# Tuning a minibinder against a Rosaceae NB-ARC domain-containing protein

The target was an NB-ARC domain-containing protein from the rose family, Rosaceae, and the sequence used may represent just one domain. Its binding site lay across several strands and their neighbouring loops.

Target sequence: MASCSKLDTLPHGMNLNSHEKLSIAYCNGLTPILEQGLSSNLTHLTIWKPYNCKPLSHWGLTLNRLTSLKELWLGGVDLRLSSFPPEGEEMLLPKSLIILNISDFPNLRHPSSQGYRFLTSLESLEICDCPKLEYFPEDLALSLTQLRIYDHCPVLRKRYKPGNAKDWAIIAHIPYIDIGDLPLEQ

Starting minibinder, 69 residues: SSSGKKIDVAQPMEVDGKEVLADVELELDFEKKVVKAIYEYDGKIVEKEIPFDSERGKMLYDLVRKLAR

This is the structural model for those sequences.
């Protein structure tokens, strides 16, 4: 499917100043939304496969200023990204965050070293379709109540199997662990 | 069987030969095998049905399945 041709009617179709929840997917209208600025009242943000070729760090998205944000879903937003979130003060995940879902990062290998340092309220981490990701930010395991790793995440699932005692011990205390359907195994 | 999955998401929709960004309610209709897209444009409620087996329908089906909670 070809991407959207031109989007220029944001004021007619959406009123971003009143949004507490914003979901954008399969749409190249992200740039005008980001240029207008996201509301400080935003509590839920989902951006999935936005048809945007710019690196995530170049969007002008300032995650650490979303001080009311409770839930963040980012997927397919930067197909070349190897470490999430990208480096930068503006990309630090906000301390208000309760739920983080990342998905569809085909080249993601490692969590970044700085992006999670303020996540004292995070309760749920969900990772989906990140085929090269080798480990999650394991410091978060101490505070998580839910960890879900599903769909095509073969490296993570192999690492955190109950049979791998050393790696399993890192997460075994988490009350709700859902590591993967047995995805037809192969 | 019937998930009845429904989400609200910003989507480009065609109006009078051009695409506009709208806040669209997407719902899977397994009986008709279409994605129902409901949105407001220019004060009017618009409803479109996009077949599951179309290219756009496959994309929207995947989107609803992934984003519906």
């Amino acid at each position: 499917m070809a991407s959207c041709s031109k989007l220029d009617t944001l004021p007619h179709g959406m009123n971003l100043n009143s949004h507490e929840k914003l979901s954008i997917a399969y749409c190249n209208g992200l740039t005008p939304i980001l240029e207008q600025g996201l509301s400080s009242n935003l509590t839920h943000l989902t951006i999935w496969k936005p048809y945007n070729c710019k690196p995530l760090s170049h969007w002008g998205l300032t995650l650490n200023r979303l001080t009311s944000l409770k839930e963040l879903w980012l997927g397919g937003v930067d197909l070349r990204l190897s470490s999430f979130p990208p480096e930068g003060e503006e990309m630090l995940l906000p301390k208000s965050l309760i739920i983080l879902n990342i998905s569809d990062f085909p080249n993601l290998r490692h969590p970044s070293s700085q992006g999670y340092r303020f996540l004292t309220s995070l309760e749920s981490l969900e990772i989906c379709d990140c085929p090269k990701l080798e480990y999650f930010p394991e410091d978060l395991a101490l505070s998580l109540t839910q960890l879900r790793i599903y769909d095509h995440c073969p490296v993570l699932r192999k690492r955190y199997k109950p049979g791998n005692a050393k790696d399993w011990a890192i997460i075994a205390h988490i009350p709700y662990i859902d590591i993967g359907d047995l995805p037809l195994e192969q | 069987s019937s998930s009845g999955k429904k989400i609200d998401v910003a989507q480009p929709m065609e109006v009078d030969g051009k695409e506009v960004l709208a806040d669209v309610e997407l719902e899977l209709d397994f009986e008709k095998k279409v994605v129902k897209a409901i949105y407001e444009y220019d004060g009017k409620i618009v409803e479109k049905e996009i077949p599951f087996d179309s290219e756009r329908g496959k994309m929207l089906y995947d989107l609803v399945r992934k984003l519906a909670r």

All structures and outcomes here were computed, with a model judging predicted interfaces in place of any measurement. Each round altered the running best, and swaps always refer to binder residues.

## Round 1: V15→E + A22→L

V15 and A22 sat on the binder's first and second strands, with no reliable contacts because the starting design could not be placed confidently. The pair ranked better and was kept. L22 packed against target G13, while E15 made no lasting contact. The larger leucine may have helped seat the binder, though neither swap was tested alone.

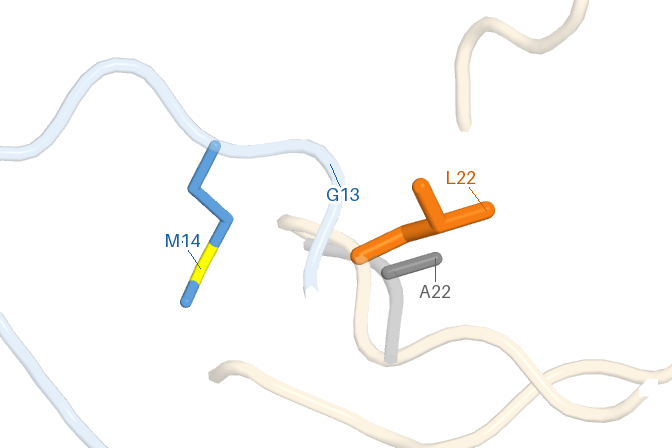
A22→L near target G13 and M14, with the old side chain gray, the new one orange and target residues blue. Throughout, dashed lines are the polar contacts of just the one model drawn; the discussion ignores those that don't recur across predictions.

## Round 2: L21→E + D62→N

Second-strand L21 touched target L10, H12, M14 and C27 and made backbone hydrogen bonds to P11 and G13. D62, on the binder's helix, hydrogen-bonded to target Y26. This variant ranked far worse, with no dependable pose. A charge in leucine's largely nonpolar surroundings was a plausible cause, but so was neutralizing D62.

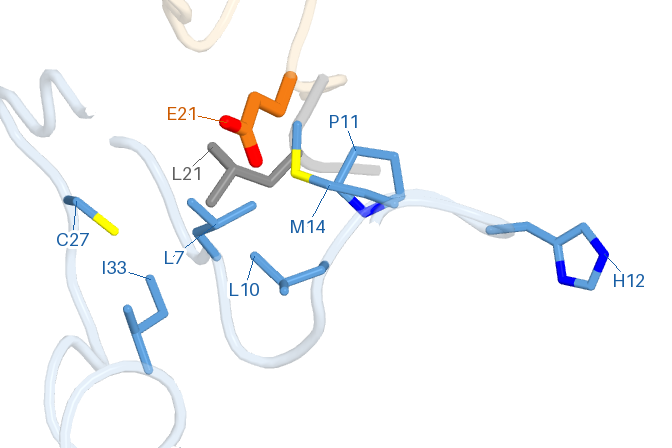
L21→E among target L10, P11, H12, M14 and C27.

## Round 3: V9→H

First-strand V9 rested on target S23 and I24. With histidine the design ranked far worse, and its placement became uncertain. Valine is compact and favors strands, so a bulkier, polar ring probably fitted poorly.

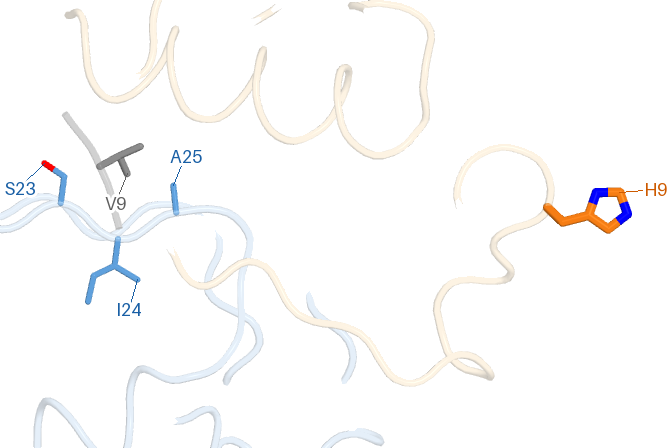
V9→H laid onto the earlier pose, beside target S23, I24 and A25.

## Round 4: M59→K

M59, in the helix, lay against target Y26. The ranking held about level, and methionine stayed. K59 hydrogen-bonded to target Y51, and binder K66 no longer sat near the like-charged target K49. Polar bonding may simply have offset lost packing.

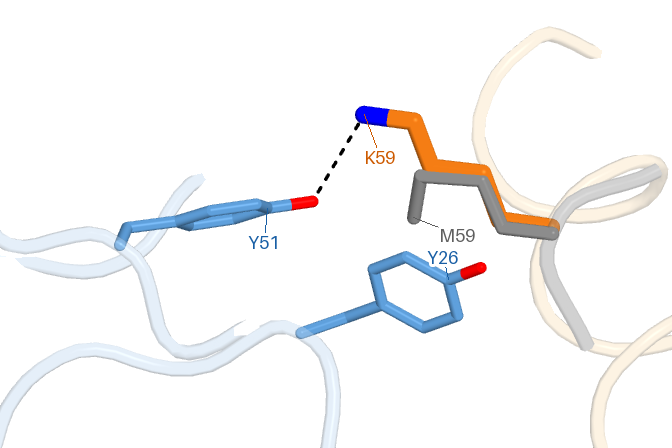
M59→K with target Y26 and Y51.

## Round 5: A10→L

First-strand A10 touched target M14 and I24, and its backbone bonded to S23. Leucine ranked far better and joined the running best. It kept those contacts and added a backbone hydrogen bond to target A25 as the pose shifted. Binder Q11 traded a hydrogen bond to A25 for packing, binder P12 moved from target C27 to Y26, and M59 gained a backbone bond to Y26. The larger nonpolar side chain likely filled space and settled the strand pairing.

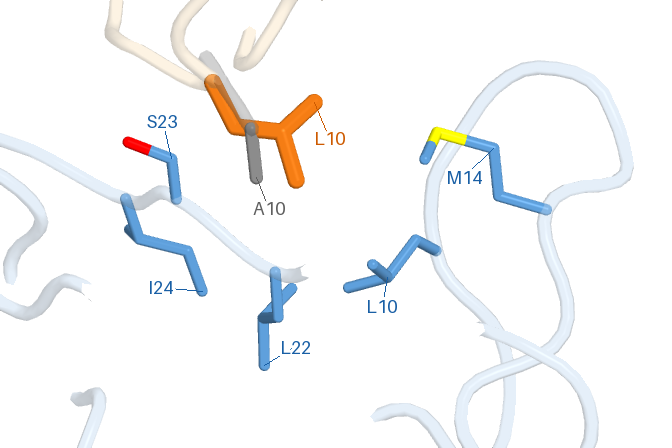
A10→L near target M14, L22, S23 and I24.

## Round 6: D62→V

D62 now formed a salt bridge with target K49, though it also lay near the target's acidic D104, D129 and D151. The swap ranked far worse. V62 packed on target W48, but the bridge was gone, as was binder L10's backbone bond to A25. The attraction apparently outweighed the nearby repulsion, and valine is also a poor helix former.

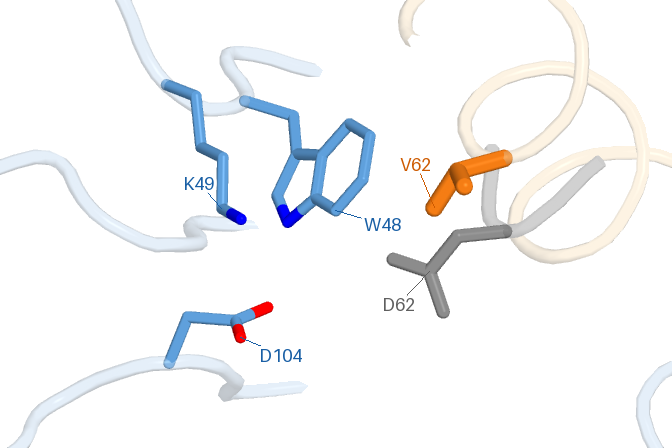
D62→V with target W48, K49 and D104.

## Round 7: L67→F + R69→E

Helix residue L67 nestled against target T46, W48 and W73. R69, just past the helix, packed on target Y150 and like-charged R148, and hydrogen-bonded to Y150. Together the swaps ranked far worse. F67 kept leucine's partners, E69 had no stable contact, and binder L10 again lost its bond to A25. Either aromatic crowding or the loss of arginine's reach could have been responsible.

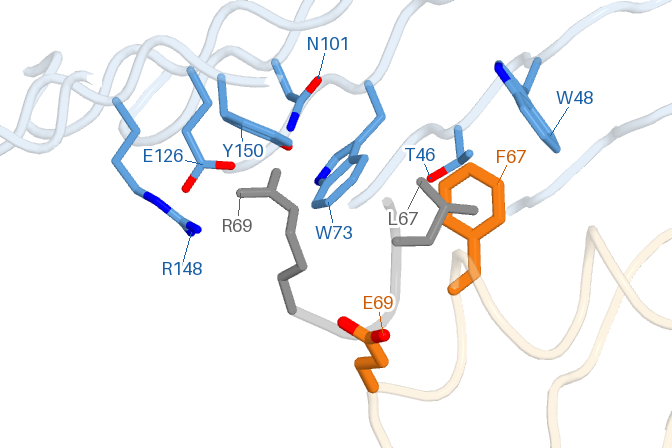
L67→F + R69→E near target T46, W48, W73, R148 and Y150.

## Round 8: L10→I

Binder L10 packed on target M14 and I24, with backbone bonds to S23 and A25. Isoleucine left the ranking essentially unchanged and was not adopted. It lost M14 but kept I24 and both bonds, suggesting that nonpolar bulk mattered more than exact branching.

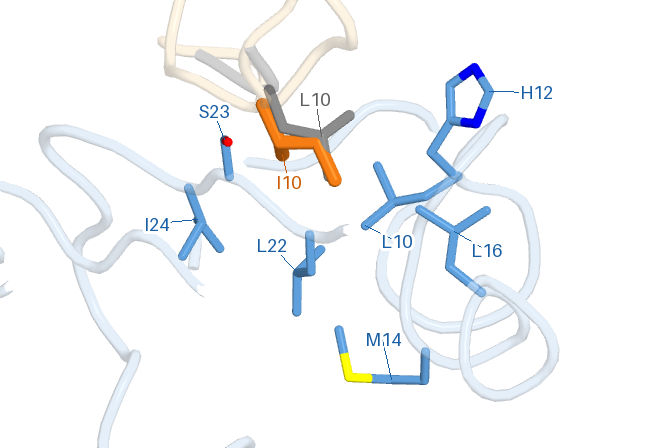
L10→I beside target M14, S23 and I24.

## Round 9: E40→D + L60→V

Third-strand E40 had no persistent target contact, and helix residue L60 only grazed target Y26. The result ranked far worse. D40 still stood clear and V60 still brushed Y26, so the contacts did not explain the drop.

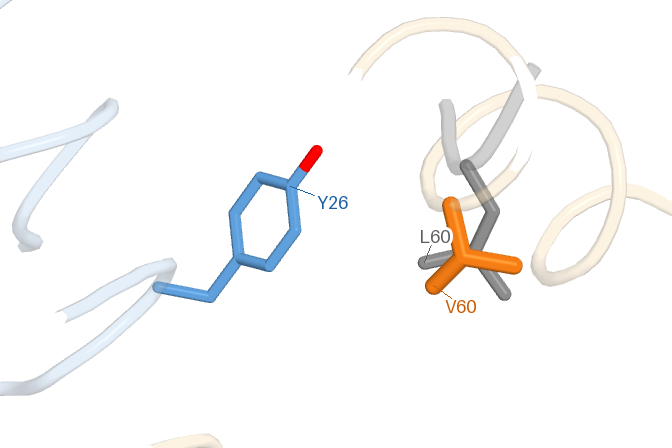
L60→V next to target Y26.

## Round 10: R65→E

From the helix, R65 made a salt bridge to target D151. Reversing its charge made the design rank far worse. E65 found no lasting partner, and binder L10's bond to A25 disappeared. Losing the bridge, and presenting an acid to an acidic patch, probably unsettled the wider interface.

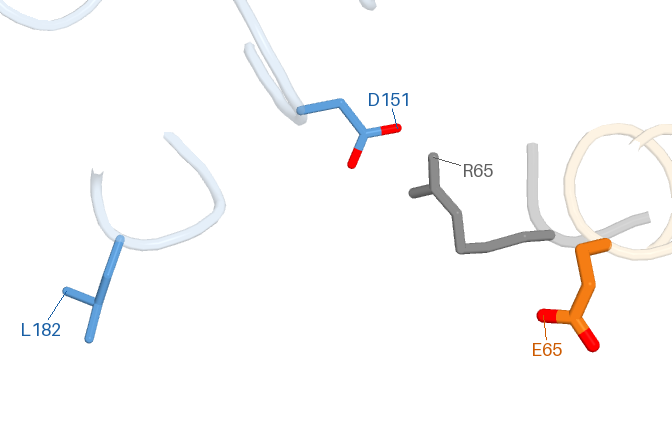
R65→E with target D151 and L182.

## Round 11: E19→K + R65→K

Second-strand E19 skimmed target M1 and A2, while R65 bridged to D151. This combination ranked far worse. The pose moved, K19 brushed target D8, and K65 held no steady contact. Arginine's longer, forked side chain may have been needed to reach D151, though E19→K clouded that inference.

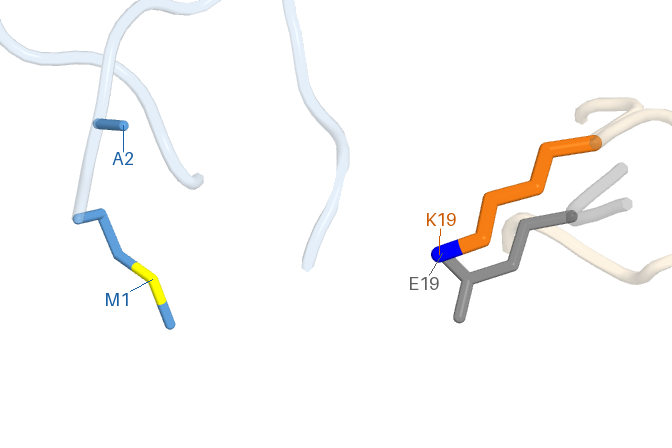
E19→K near target M1 and A2.

## Round 12: Q11→D + V20→T

First-strand Q11 leaned on target A25, and second-strand V20 had no regular partner. The design ranked far worse and could no longer be placed with confidence. Aspartate suits neither strands nor packing on a methyl group, but V20→T may have contributed.

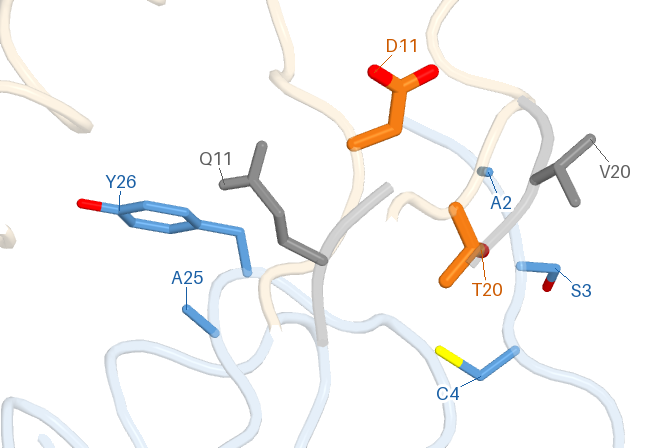
Q11→D + V20→T laid onto the earlier pose, with target A2, S3, C4, A25 and Y26.

## Round 13: Q11→E + E40→I

These swaps replaced Q11, on target A25, and E40, which made no steady contact. They ranked far worse, leaving no trustworthy pose. An acid at position 11 was the feature shared with round 12, making it a suspect, although never an isolated one.

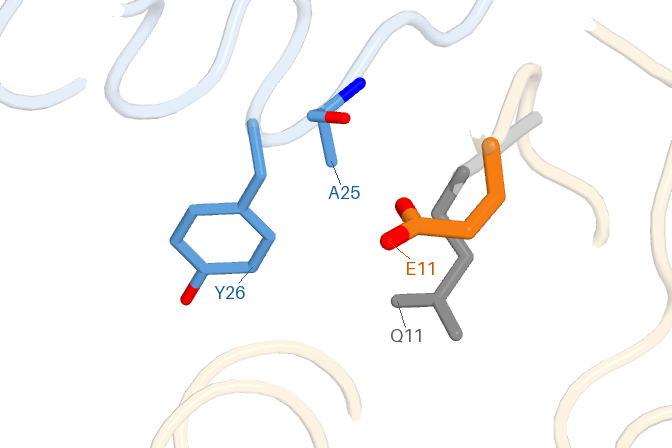
Q11→E beside target A25 and Y26.

## Round 14: L21→I

By now L21 packed on target C4, P11 and C27. The variant ranked much the same, so leucine remained. I21 kept C27 and otherwise touched target S5 and L7, suggesting that a similar nonpolar shape was tolerated.

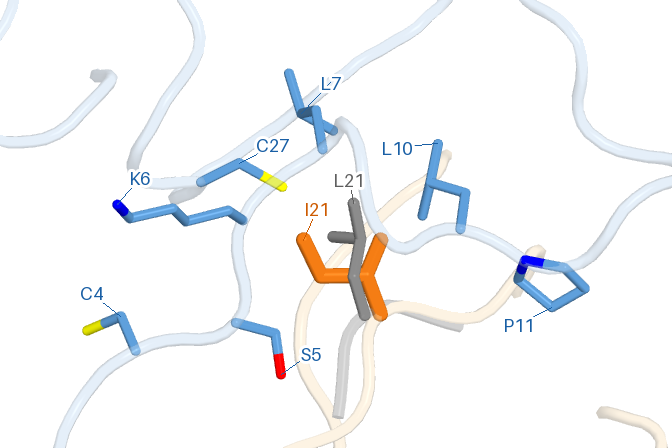
L21→I among target C4, S5, L7, P11 and C27.

## Round 15: Q11→V

Q11's contact was still its packing against target A25. Valine ranked better and was carried forward. V11 packed on the same residue, so the gain plausibly came from a more nonpolar, strand-favoring side chain. That reading also fitted the poor showing of both acidic variants.

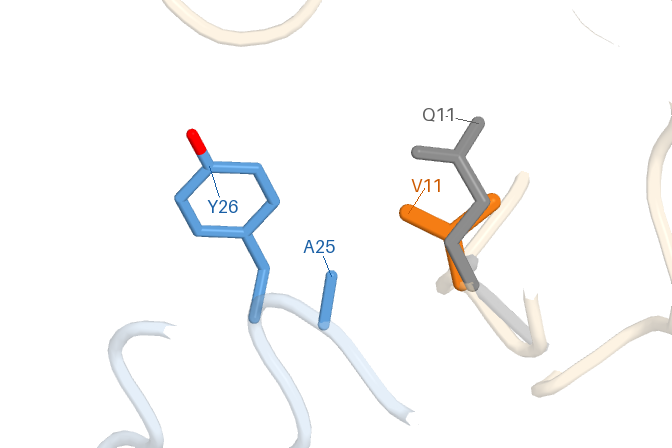
Q11→V with target A25 and Y26.

## Round 16: D42→R + L63→F

Loop residue D42 had no stable target contact, while helix residue L63 packed on target A25, Y26 and W48. The double swap ranked far worse. R42 gained no partner, and F63 left Y26 for T46 and W73 while keeping A25 and W48. The ring may have been too large, but the two effects could not be separated.

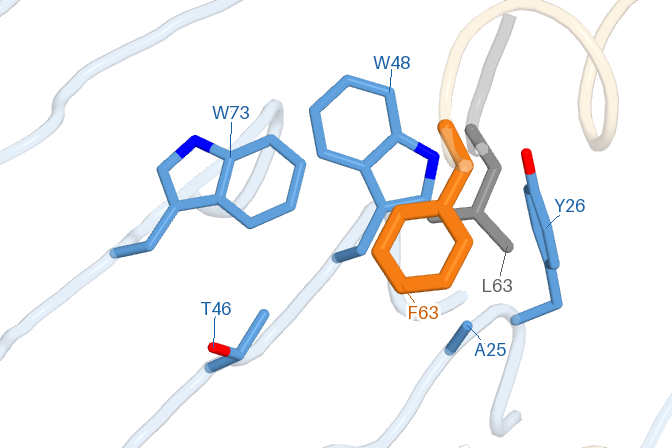
L63→F among target A25, Y26, T46, W48 and W73.

## The resulting design

The best design overall came from round 15 and carried A10→L + Q11→V + V15→E + A22→L. It ranked far better than the start, with a confidently predicted interface.

Its sequence: SSSGKKIDVLVPMEEDGKEVLLDVELELDFEKKVVKAIYEYDGKIVEKEIPFDSERGKMLYDLVRKLAR

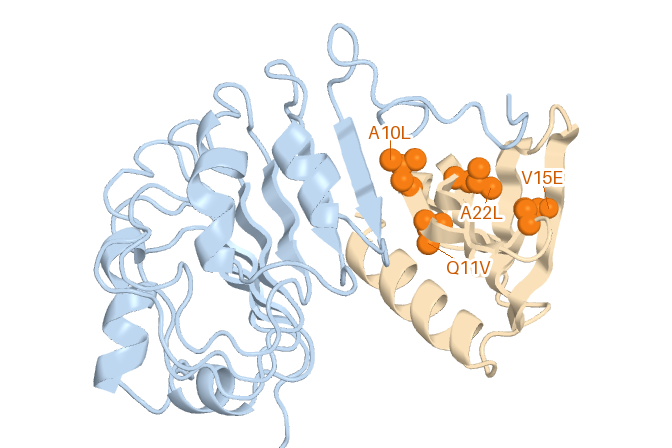
The whole final complex, with the target pale blue, the binder pale orange and side chains differing from the start as orange spheres.

## What this target wants

The predictions favored a binder strand paired with target S23 and A25 and lined with nonpolar side chains: valine at 9, leucine or isoleucine at 10, valine at 11, and the unvaried P12 against target Y26.

Along the helix, the favored design set L63 and L67 against the target's surface around W48, while position 59 accepted methionine or lysine. Charged residues completed the modelled interface, pairing binder D62 with target K49, R65 with D151, K66 with D104 and D129, and R69 with E126 beside Y150. K66 was never varied.

The predictions argued against histidine at 9, valine at 62 and glutamate at 65. With less certainty, because other swaps came along, they also disfavored acids at 11, 21 or 69, asparagine at 62, lysine at 65 and phenylalanine at 63 or 67.